Point mutations in a 65-residue minibinder against a PEP-CTERM sorting domain-containing protein

The site considered here sets a mixed chemical problem. Acidic side chains lie close to exposed aromatic rings, and beside them runs a loop rich in proline and glycine, which offers little side chain to hold but a good deal of open backbone. A binder has to deal with charge, greasy surface and bare peptide groups within one small footprint. The target is a PEP-CTERM sorting domain-containing protein, and the binder is a small single-chain protein. Every structure and every outcome below comes from a structure prediction model; no assay has tested any of them.

Target sequence: MQKRAPCILATLVAGLTAFAGPASASPELVVNGGFESATFDGWTPTGESDFNGVECPGPGASVYSGNCSAFFGPVFATGGIQQTIDVGRAGVPWMLSFAFKPDGGIPSSFTASFGGQTLLSLLNAAPDGYTLYRFGGLTNAASMTLSFDFLDQAGVLLLDNVSLQVPEPATIGLLGAGLAGLLIARRRKSA
Starting binder sequence: MLYALEFNGKSIYVKLRKTNNYYKALVRLRGFSESEVEEVLKFVKDYLREEGKINKPIKFEVILR

Predicted structure:
Amino acid sequence: MQKRAPCILATLVAGLTAFAGPASASPELVVNGGFESATFDGWTPTGESDFNGVECPGPGASVYSGNCSAFFGPVFATGGIQQTIDVGRAGVPWMLSFAFKPDGGIPSSFTASFGGQTLLSLLNAAPDGYTLYRFGGLTNAASMTLSFDFLDQAGVLLLDNVSLQVPEPATIGLLGAGLAGLLIARRRKSA
Amino acid sequence: MLYALEFNGKSIYVKLRKTNNYYKALVRLRGFSESEVEEVLKFVKDYLREEGKINKPIKFEVILR
């Protein structure tokens, strides 16, 4: 029997200790979700766009975070923005958040959809500050479309801080790396 | 606020947004030439100050279709 004493347990503890460093944060999958480019770069306009844009007044009531936010005031028909996102494969957990601020316009509507599924639908929302909305689910394809659709005859609706994360599954790589380290160390010959 | 105006028989739509120190006026012009824009914006500005009771600076963004 060529096995050394089970330093495997000590290496697992040391591997766990070495792994106590930060796991990689989930990558941000939304391009320009904070609108800090001062444009809709990364987004595709949909529908009516004449009264949509990005404004950068700096921190204040019209900006949830950073210096910029998106405003949407489609009249007569809905309009908005969308982004098709590579999420890898079906069946993977996702978390979406966005900040939304209604101005109390009537008629007005706001719809958030992901992968063809409606997540939020507001009609004639009362005027309010920003609300941070959070949703989760499982992906239904390798690529999914995130859409925001607006109508606001009298004013504008605000969107900011759009974030989509697909948490990377924990890997068994910690266990493999720790055990491999022990096995490599144990194969040294006596000199 | 949405304002629906007319100038030389052509429709103008103005969306007025209040910011901290000024108003932003998004002006949609359809059927206007580039040479008409200055005159139309003066018309819109005069209307917003008199009828809209706007007493702060107004910044225009023109959408010419």

On the target, the acidic residues are Asp50, Glu55 and Asp152, the aromatic ones are Phe51, Phe71 and Phe76, and the proline-glycine loop runs from Pro57 to Gly60, followed by Ala61 and Ser62. The starting binder has no placement on this surface that the model trusts. Each variant below is built on the working design, meaning the best design so far.

1. The first variant carries E61T, which swaps a charged glutamate for a small, polar threonine in the binder's fourth strand. The predicted effect is negative, and the starting design stays as the working design. Neither version is placed reliably on the target, so there are no contacts to compare, and the result has no structural explanation.

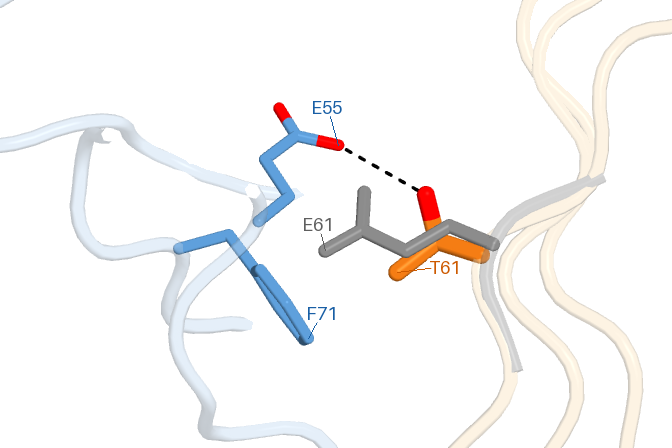
Close-up of E61T, with the old side chain in gray, the new one in orange and target residues Glu55 and Phe71 in blue; the old binder is laid onto the new pose. Dashes in these pictures mark polar contacts in a single prediction; the text follows the consensus of the predictions, so the two can differ.

2. The next variant carries T19L, in a binder loop, replacing a small polar side chain with a larger hydrophobic one. It is expected to be a stronger binder, and it becomes the working design. The complex now has a pose that can be read, whereas Thr19 had none. Even so, Leu19 itself makes no lasting contact with the target, so the contacts do not show where the gain comes from.

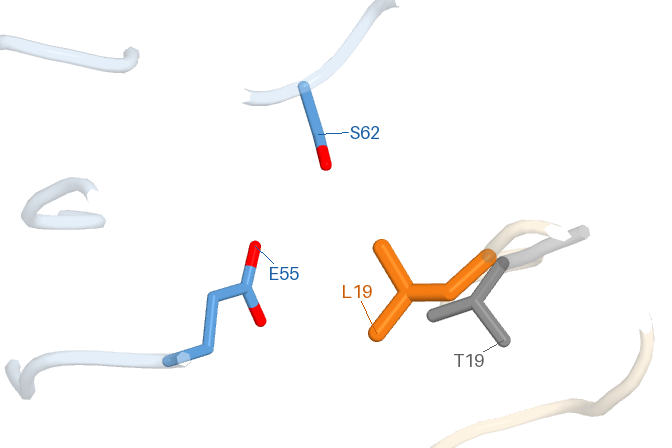
Close-up of T19L with target residues Glu55 and Ser62.

3. L19S returns the same loop position to a small polar residue, serine. The predicted effect is negative, so Leu19 is kept. The trusted pose disappears with the change. Threonine and serine both do worse here than leucine, which suggests that the position favors a hydrophobic side chain, although Leu19 has no steady target contact at this stage to explain why.

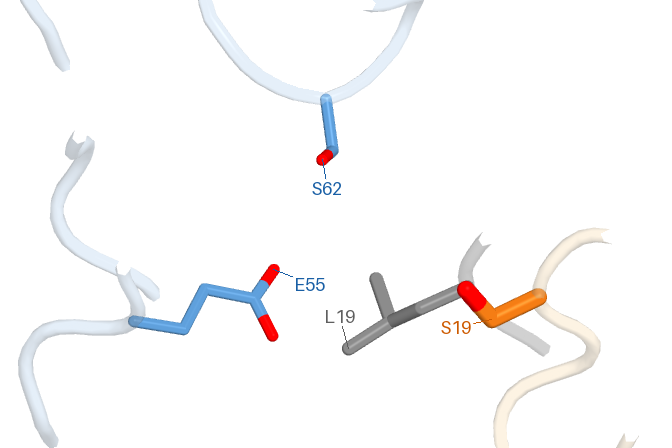
Close-up of L19S with target residues Glu55 and Ser62.

4. R28E reverses the charge at a position in the binder's third strand. The variant is expected to be a much weaker binder and is dropped. In the working design, Arg28 forms a salt bridge with target Asp50 and lies against Asp50 and Phe51. With glutamate there, no reliable pose remains. The likely reason is repulsion, since a negative side chain would face the acidic Asp50.

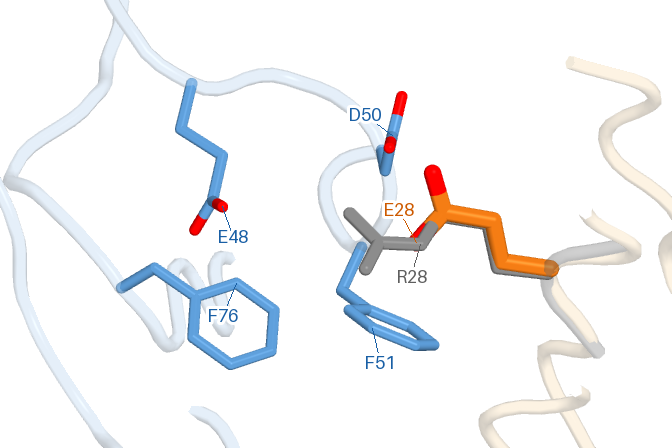
Close-up of R28E, laid onto the earlier design's pose, with target residues Glu48, Asp50, Phe51 and Phe76.

5. R65K exchanges one positively charged residue for another at the binder's C-terminal end, in the fourth strand. The predicted effect is neutral, and the working design keeps its arginine. Arg65 forms a salt bridge with target Asp50, and Lys65 forms the same one. Retaining the charge is probably what keeps the two versions level.

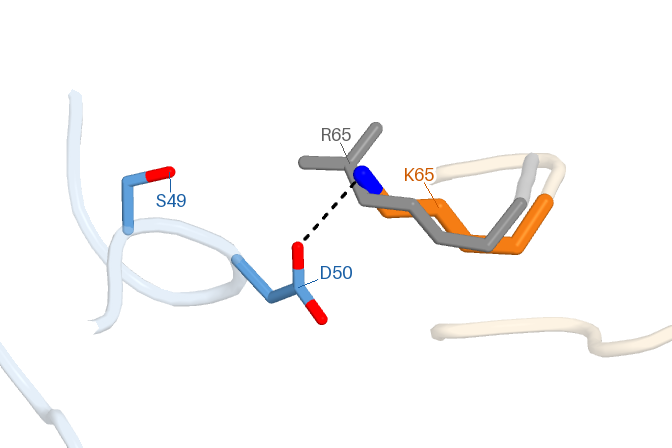
Close-up of R65K with target residues Ser49 and Asp50.

6. R28N goes back to position 28, this time removing the charge without reversing it. The predicted effect is strongly negative, and Arg28 stays. The salt bridge with target Asp50 and the contact with Phe51 are both lost, along with any dependable pose. Asparagine is polar but neutral and shorter than arginine, so it probably cannot replace the ionic contact.

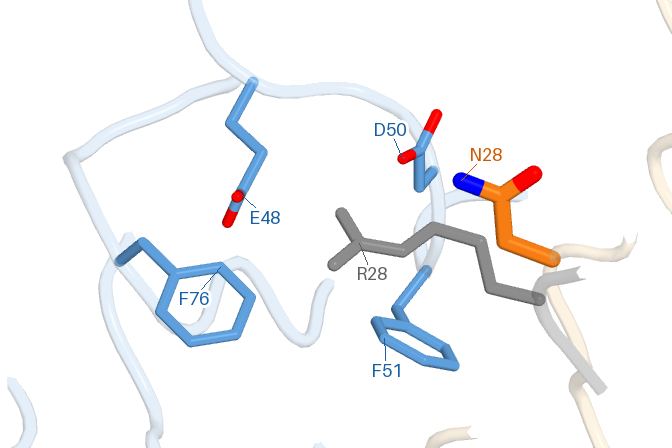
Close-up of R28N, laid onto the earlier design's pose, with target residues Glu48, Asp50, Phe51 and Phe76.

7. L2H places a polar, aromatic histidine in the binder's first strand, where a leucine had been. This variant is expected to be a much weaker binder, and the working design is unchanged. Leu2 rests against target Val75, and its backbone hydrogen-bonds with the backbone of Ala154. Neither contact can be seen with His2, which has no trusted pose. A polar ring is probably a poorer partner for the greasy valine.

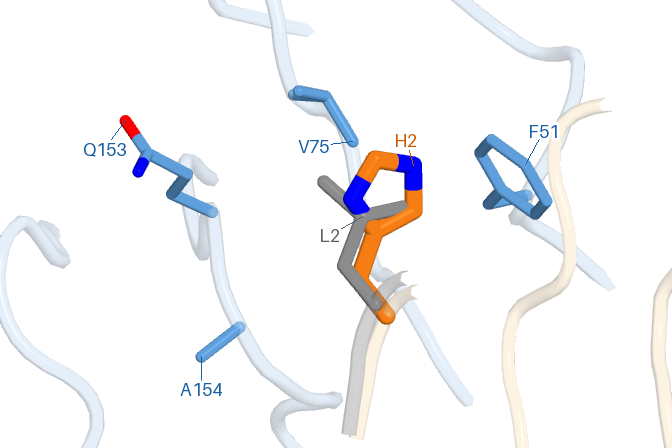
Close-up of L2H, laid onto the earlier design's pose, with target residues Phe51, Val75, Gln153 and Ala154.

8. K15E is a charge reversal in the binder's second strand. The predicted effect is strongly negative, and Lys15 remains. That lysine lies against target Phe51, Gly73 and Gly155, while its side chain hydrogen-bonds to the backbone of Gly73, Asp152 and Gly155. The glutamate variant has no reliable pose. A negative charge near the acidic Asp152 is a plausible cause.

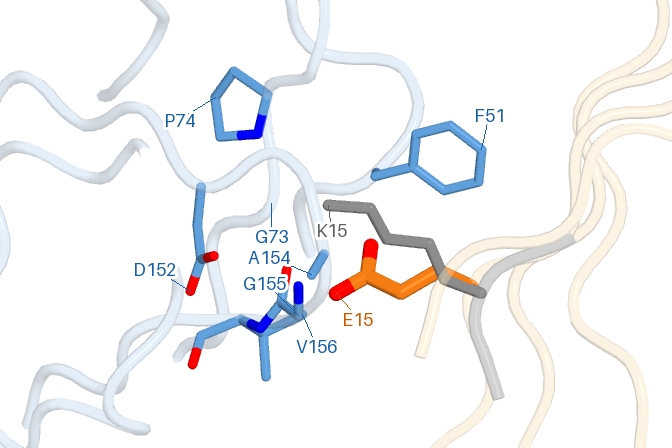
Close-up of K15E, laid onto the earlier design's pose, with target residues Phe51, Gly73, Pro74, Asp152, Ala154, Gly155 and Val156.

9. R28K tests the third-strand position with its positive charge retained. The predicted effect is neutral, and arginine is carried on. Lys28 keeps both the salt bridge with target Asp50 and the packing against Asp50 and Phe51. Elsewhere, the binder's Leu2 loses its contact with Val75, with no visible cost to the outcome. Beside the failures of glutamate and asparagine, this points to positive charge as the main need at position 28.

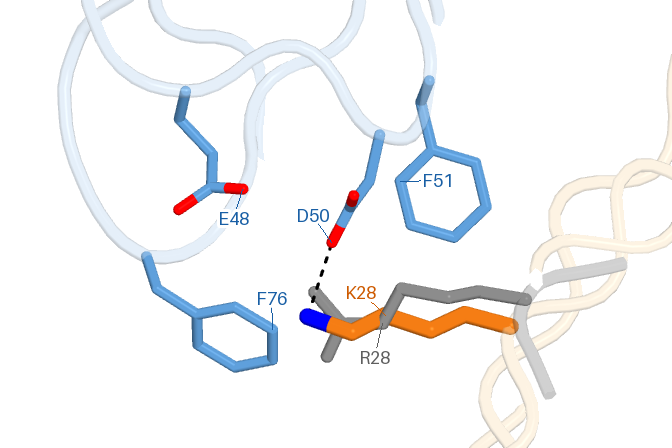
Close-up of R28K with target residues Glu48, Asp50, Phe51 and Phe76.

10. L26M trades one hydrophobic side chain for another in the third strand. The variant is expected to be a stronger binder and becomes the working design, now with Leu19 and Met26. Both leucine and methionine sit against target Phe51 and Phe71, and the binder's Tyr13 even loses its contact with Phe51. The listed contacts therefore do not account for the gain; a better fit of the unbranched methionine against the rings is only a possibility.

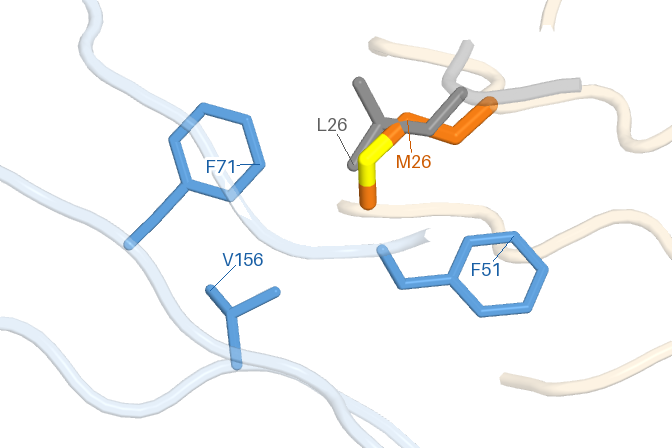
Close-up of L26M with target residues Phe51, Phe71 and Val156.

11. K15T replaces the second-strand lysine with a short, uncharged residue. The predicted effect is strongly negative, so lysine is retained. Before the change, Lys15 packs against target Phe51 and Gly155, and its side chain hydrogen-bonds to the backbone of Gly73, Asp152, Gln153 and Gly155. Thr15 leaves no dependable pose. It is probably too short to make the same set of contacts, and it also lacks the charge.

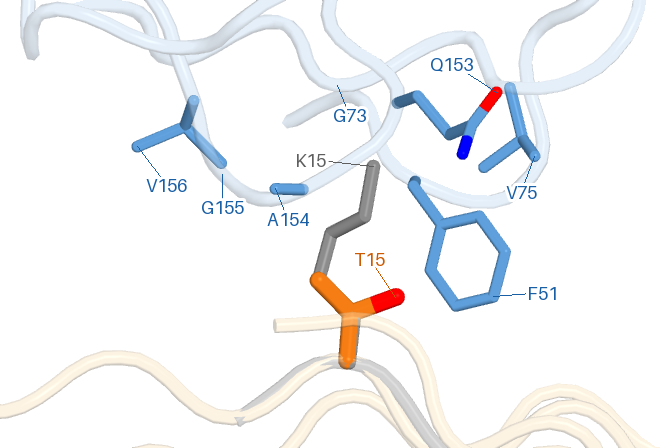
Close-up of K15T, laid onto the earlier design's pose, with target residues Phe51, Gly73, Val75, Gln153, Ala154, Gly155 and Val156.

12. R65K appears again, now in the background that contains Met26. The predicted effect is once more neutral, and Arg65 stays. Either residue forms the salt bridge with target Asp50. The repeat supports the earlier reading that a positive charge matters more here than the choice between arginine and lysine.

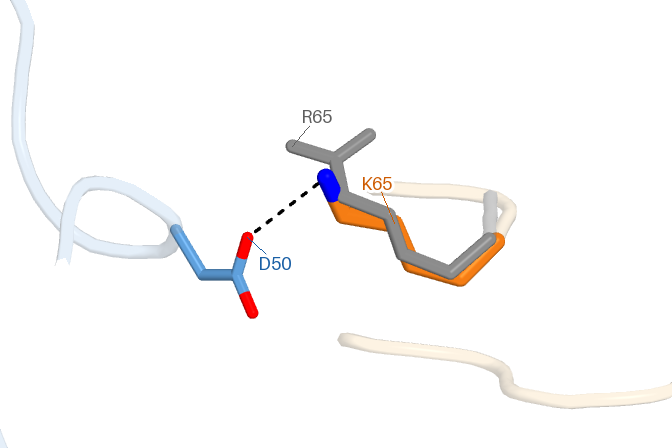
Close-up of R65K in the later background with target residue Asp50.

13. K24R is another exchange of like charges, in the third strand. No real change is predicted, and the working design keeps Lys24. Lysine and arginine both pair with target Glu55. The arginine also lies against Phe71, and the binder's Arg28 gains a contact with Phe76, yet these additions bring no predicted advantage.

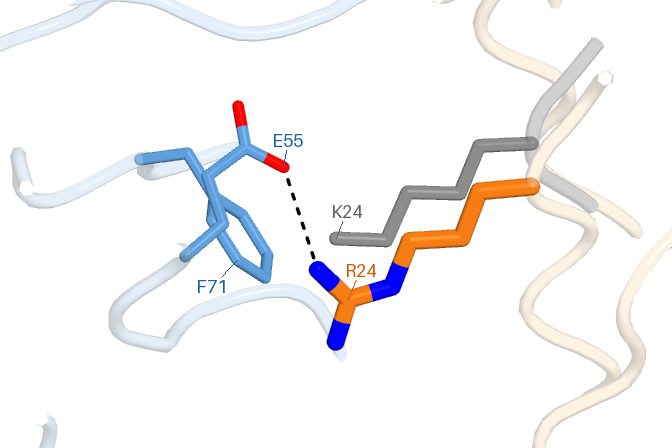
Close-up of K24R with target residues Glu55 and Phe71.

14. R17P puts a rigid, uncharged proline into a binder loop in place of arginine. The variant is expected to be a much stronger binder, and it becomes the working design. The change gives up a salt bridge between Arg17 and target Glu55, while contact with Val156 continues. Around it, the binder's Tyr13 now meets Phe51, Lys15 meets Val75 and Leu19 meets Glu55. Proline may steady the loop in a shape that favors these contacts.

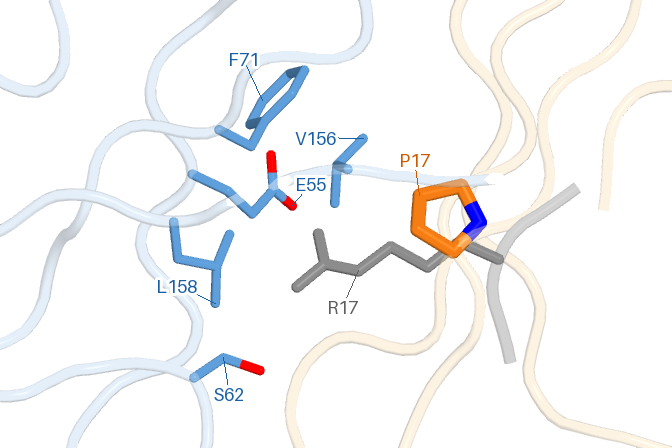
Close-up of R17P with target residues Glu55, Ser62, Phe71, Val156 and Leu158.

15. N20V replaces a polar loop residue with a hydrophobic one. The predicted effect is strongly negative, and Asn20 is kept. Asn20 lies against target Pro57 and Gly60; its side chain hydrogen-bonds to the backbone of Gly58, Pro59, Ala61 and Ser62, and its own backbone hydrogen-bonds to Ser62. Val20 has only faint contact with Ala61 and Ser62. Binder residues Tyr13, Leu19 and Tyr22 each lose a contact too, although Arg28 gains Phe76. Valine's side chain cannot form hydrogen bonds, which probably explains much of the loss.

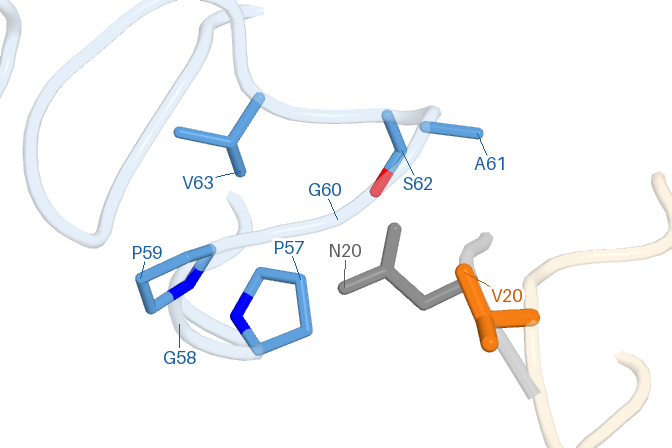
Close-up of N20V with target residues Pro57, Gly58, Pro59, Gly60, Ala61, Ser62 and Val63.

16. K24R returns, this time in the background that contains Pro17. Now the variant is expected to be a much weaker binder, and Lys24 stays. Arg24 still pairs with target Glu55 and touches Phe71, so the direct contacts hardly differ. The changes lie elsewhere: the binder's Tyr13 leaves Phe51, and Asn20 loses its hydrogen bond to the Pro59 backbone and the one from its own backbone to Ser62, though it gains another to Ser62. The larger arginine may disturb its neighbors in this background.

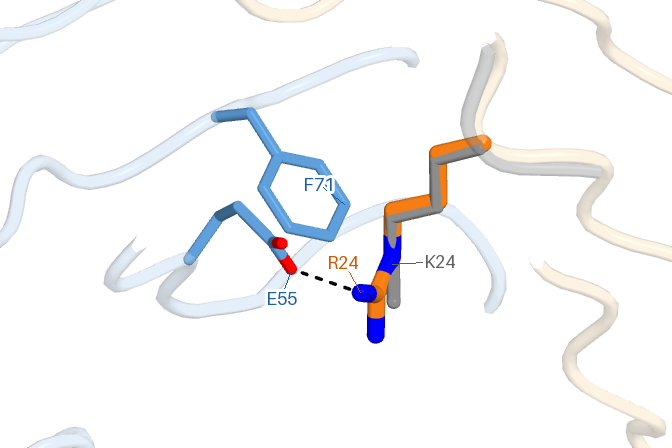
Close-up of K24R in the later background with target residues Glu55 and Phe71.

17. I63Y brings a large aromatic side chain into the fourth strand. The predicted effect is negative, and Ile63 is retained. Both residues pack against target Asp50 and Phe51. With tyrosine, the binder's Met26 reaches Val156 and Arg28 reaches Phe76, but the binder's Glu61 comes close to target Glu55, which has the same charge. That repulsion may contribute, though the contacts do not settle the matter.

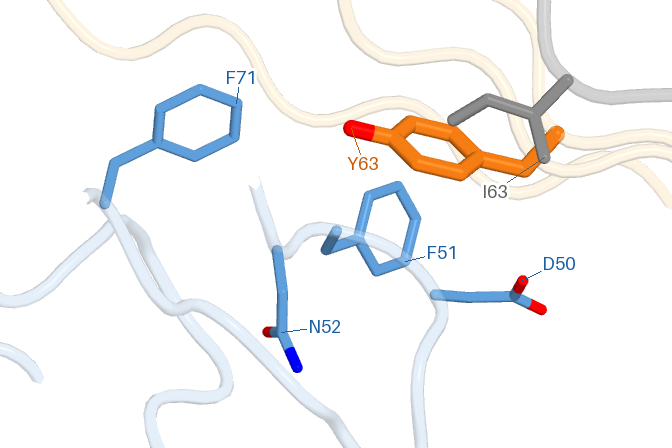
Close-up of I63Y with target residues Asp50, Phe51, Asn52 and Phe71.

The best design overall is the one carrying T19L, L26M and R17P. It is expected to be a much stronger binder than the starting design, and the model places it on the target with confidence.

Final binder sequence: MLYALEFNGKSIYVKLPKLNNYYKAMVRLRGFSESEVEEVLKFVKDYLREEGKINKPIKFEVILR

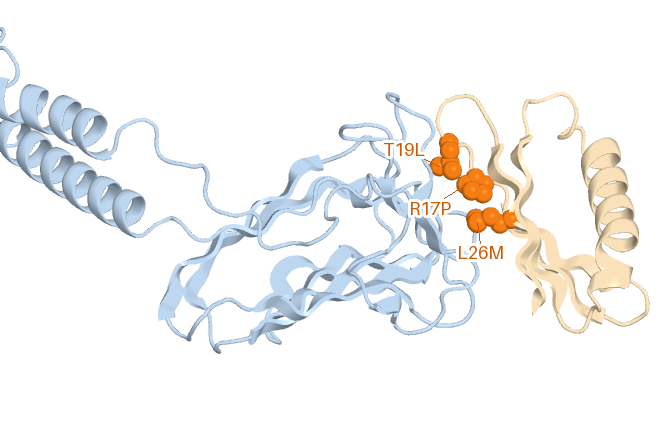
The whole final complex, with the target in pale blue, the binder in pale orange and the side chains that differ from the start as orange spheres.

What this target wants from a binder, as far as the predictions go, is positive charge set among hydrophobic contacts, with a polar residue for the loop. Position 28 favors arginine or lysine facing target Asp50; neutral and negative replacements both fail. Position 65 accepts either basic residue for the same partner. Position 15 favors lysine, which reaches several backbone groups, and neither glutamate nor threonine replaces it. Position 24 needs more care: lysine and arginine are level in one background, but lysine is clearly preferred once Pro17 is present.

Asparagine at position 20 suits the exposed backbone of the proline-glycine loop, where valine does poorly. Hydrophobic side chains are favored at position 2 against Val75, at position 26 against Phe51 and Phe71, and at position 63 against Phe51, where isoleucine is preferred to tyrosine. Leucine is favored at position 19 and proline at position 17, but the reasons for both are less certain.

The predictions advise against placing negative charge near Asp50 or Asp152, and against trading the loop-binding asparagine for a greasy residue. They also warn that keeping a salt bridge is not enough if neighboring contacts shift, and that losing one can be acceptable, as at position 17. The role of position 61 remains open.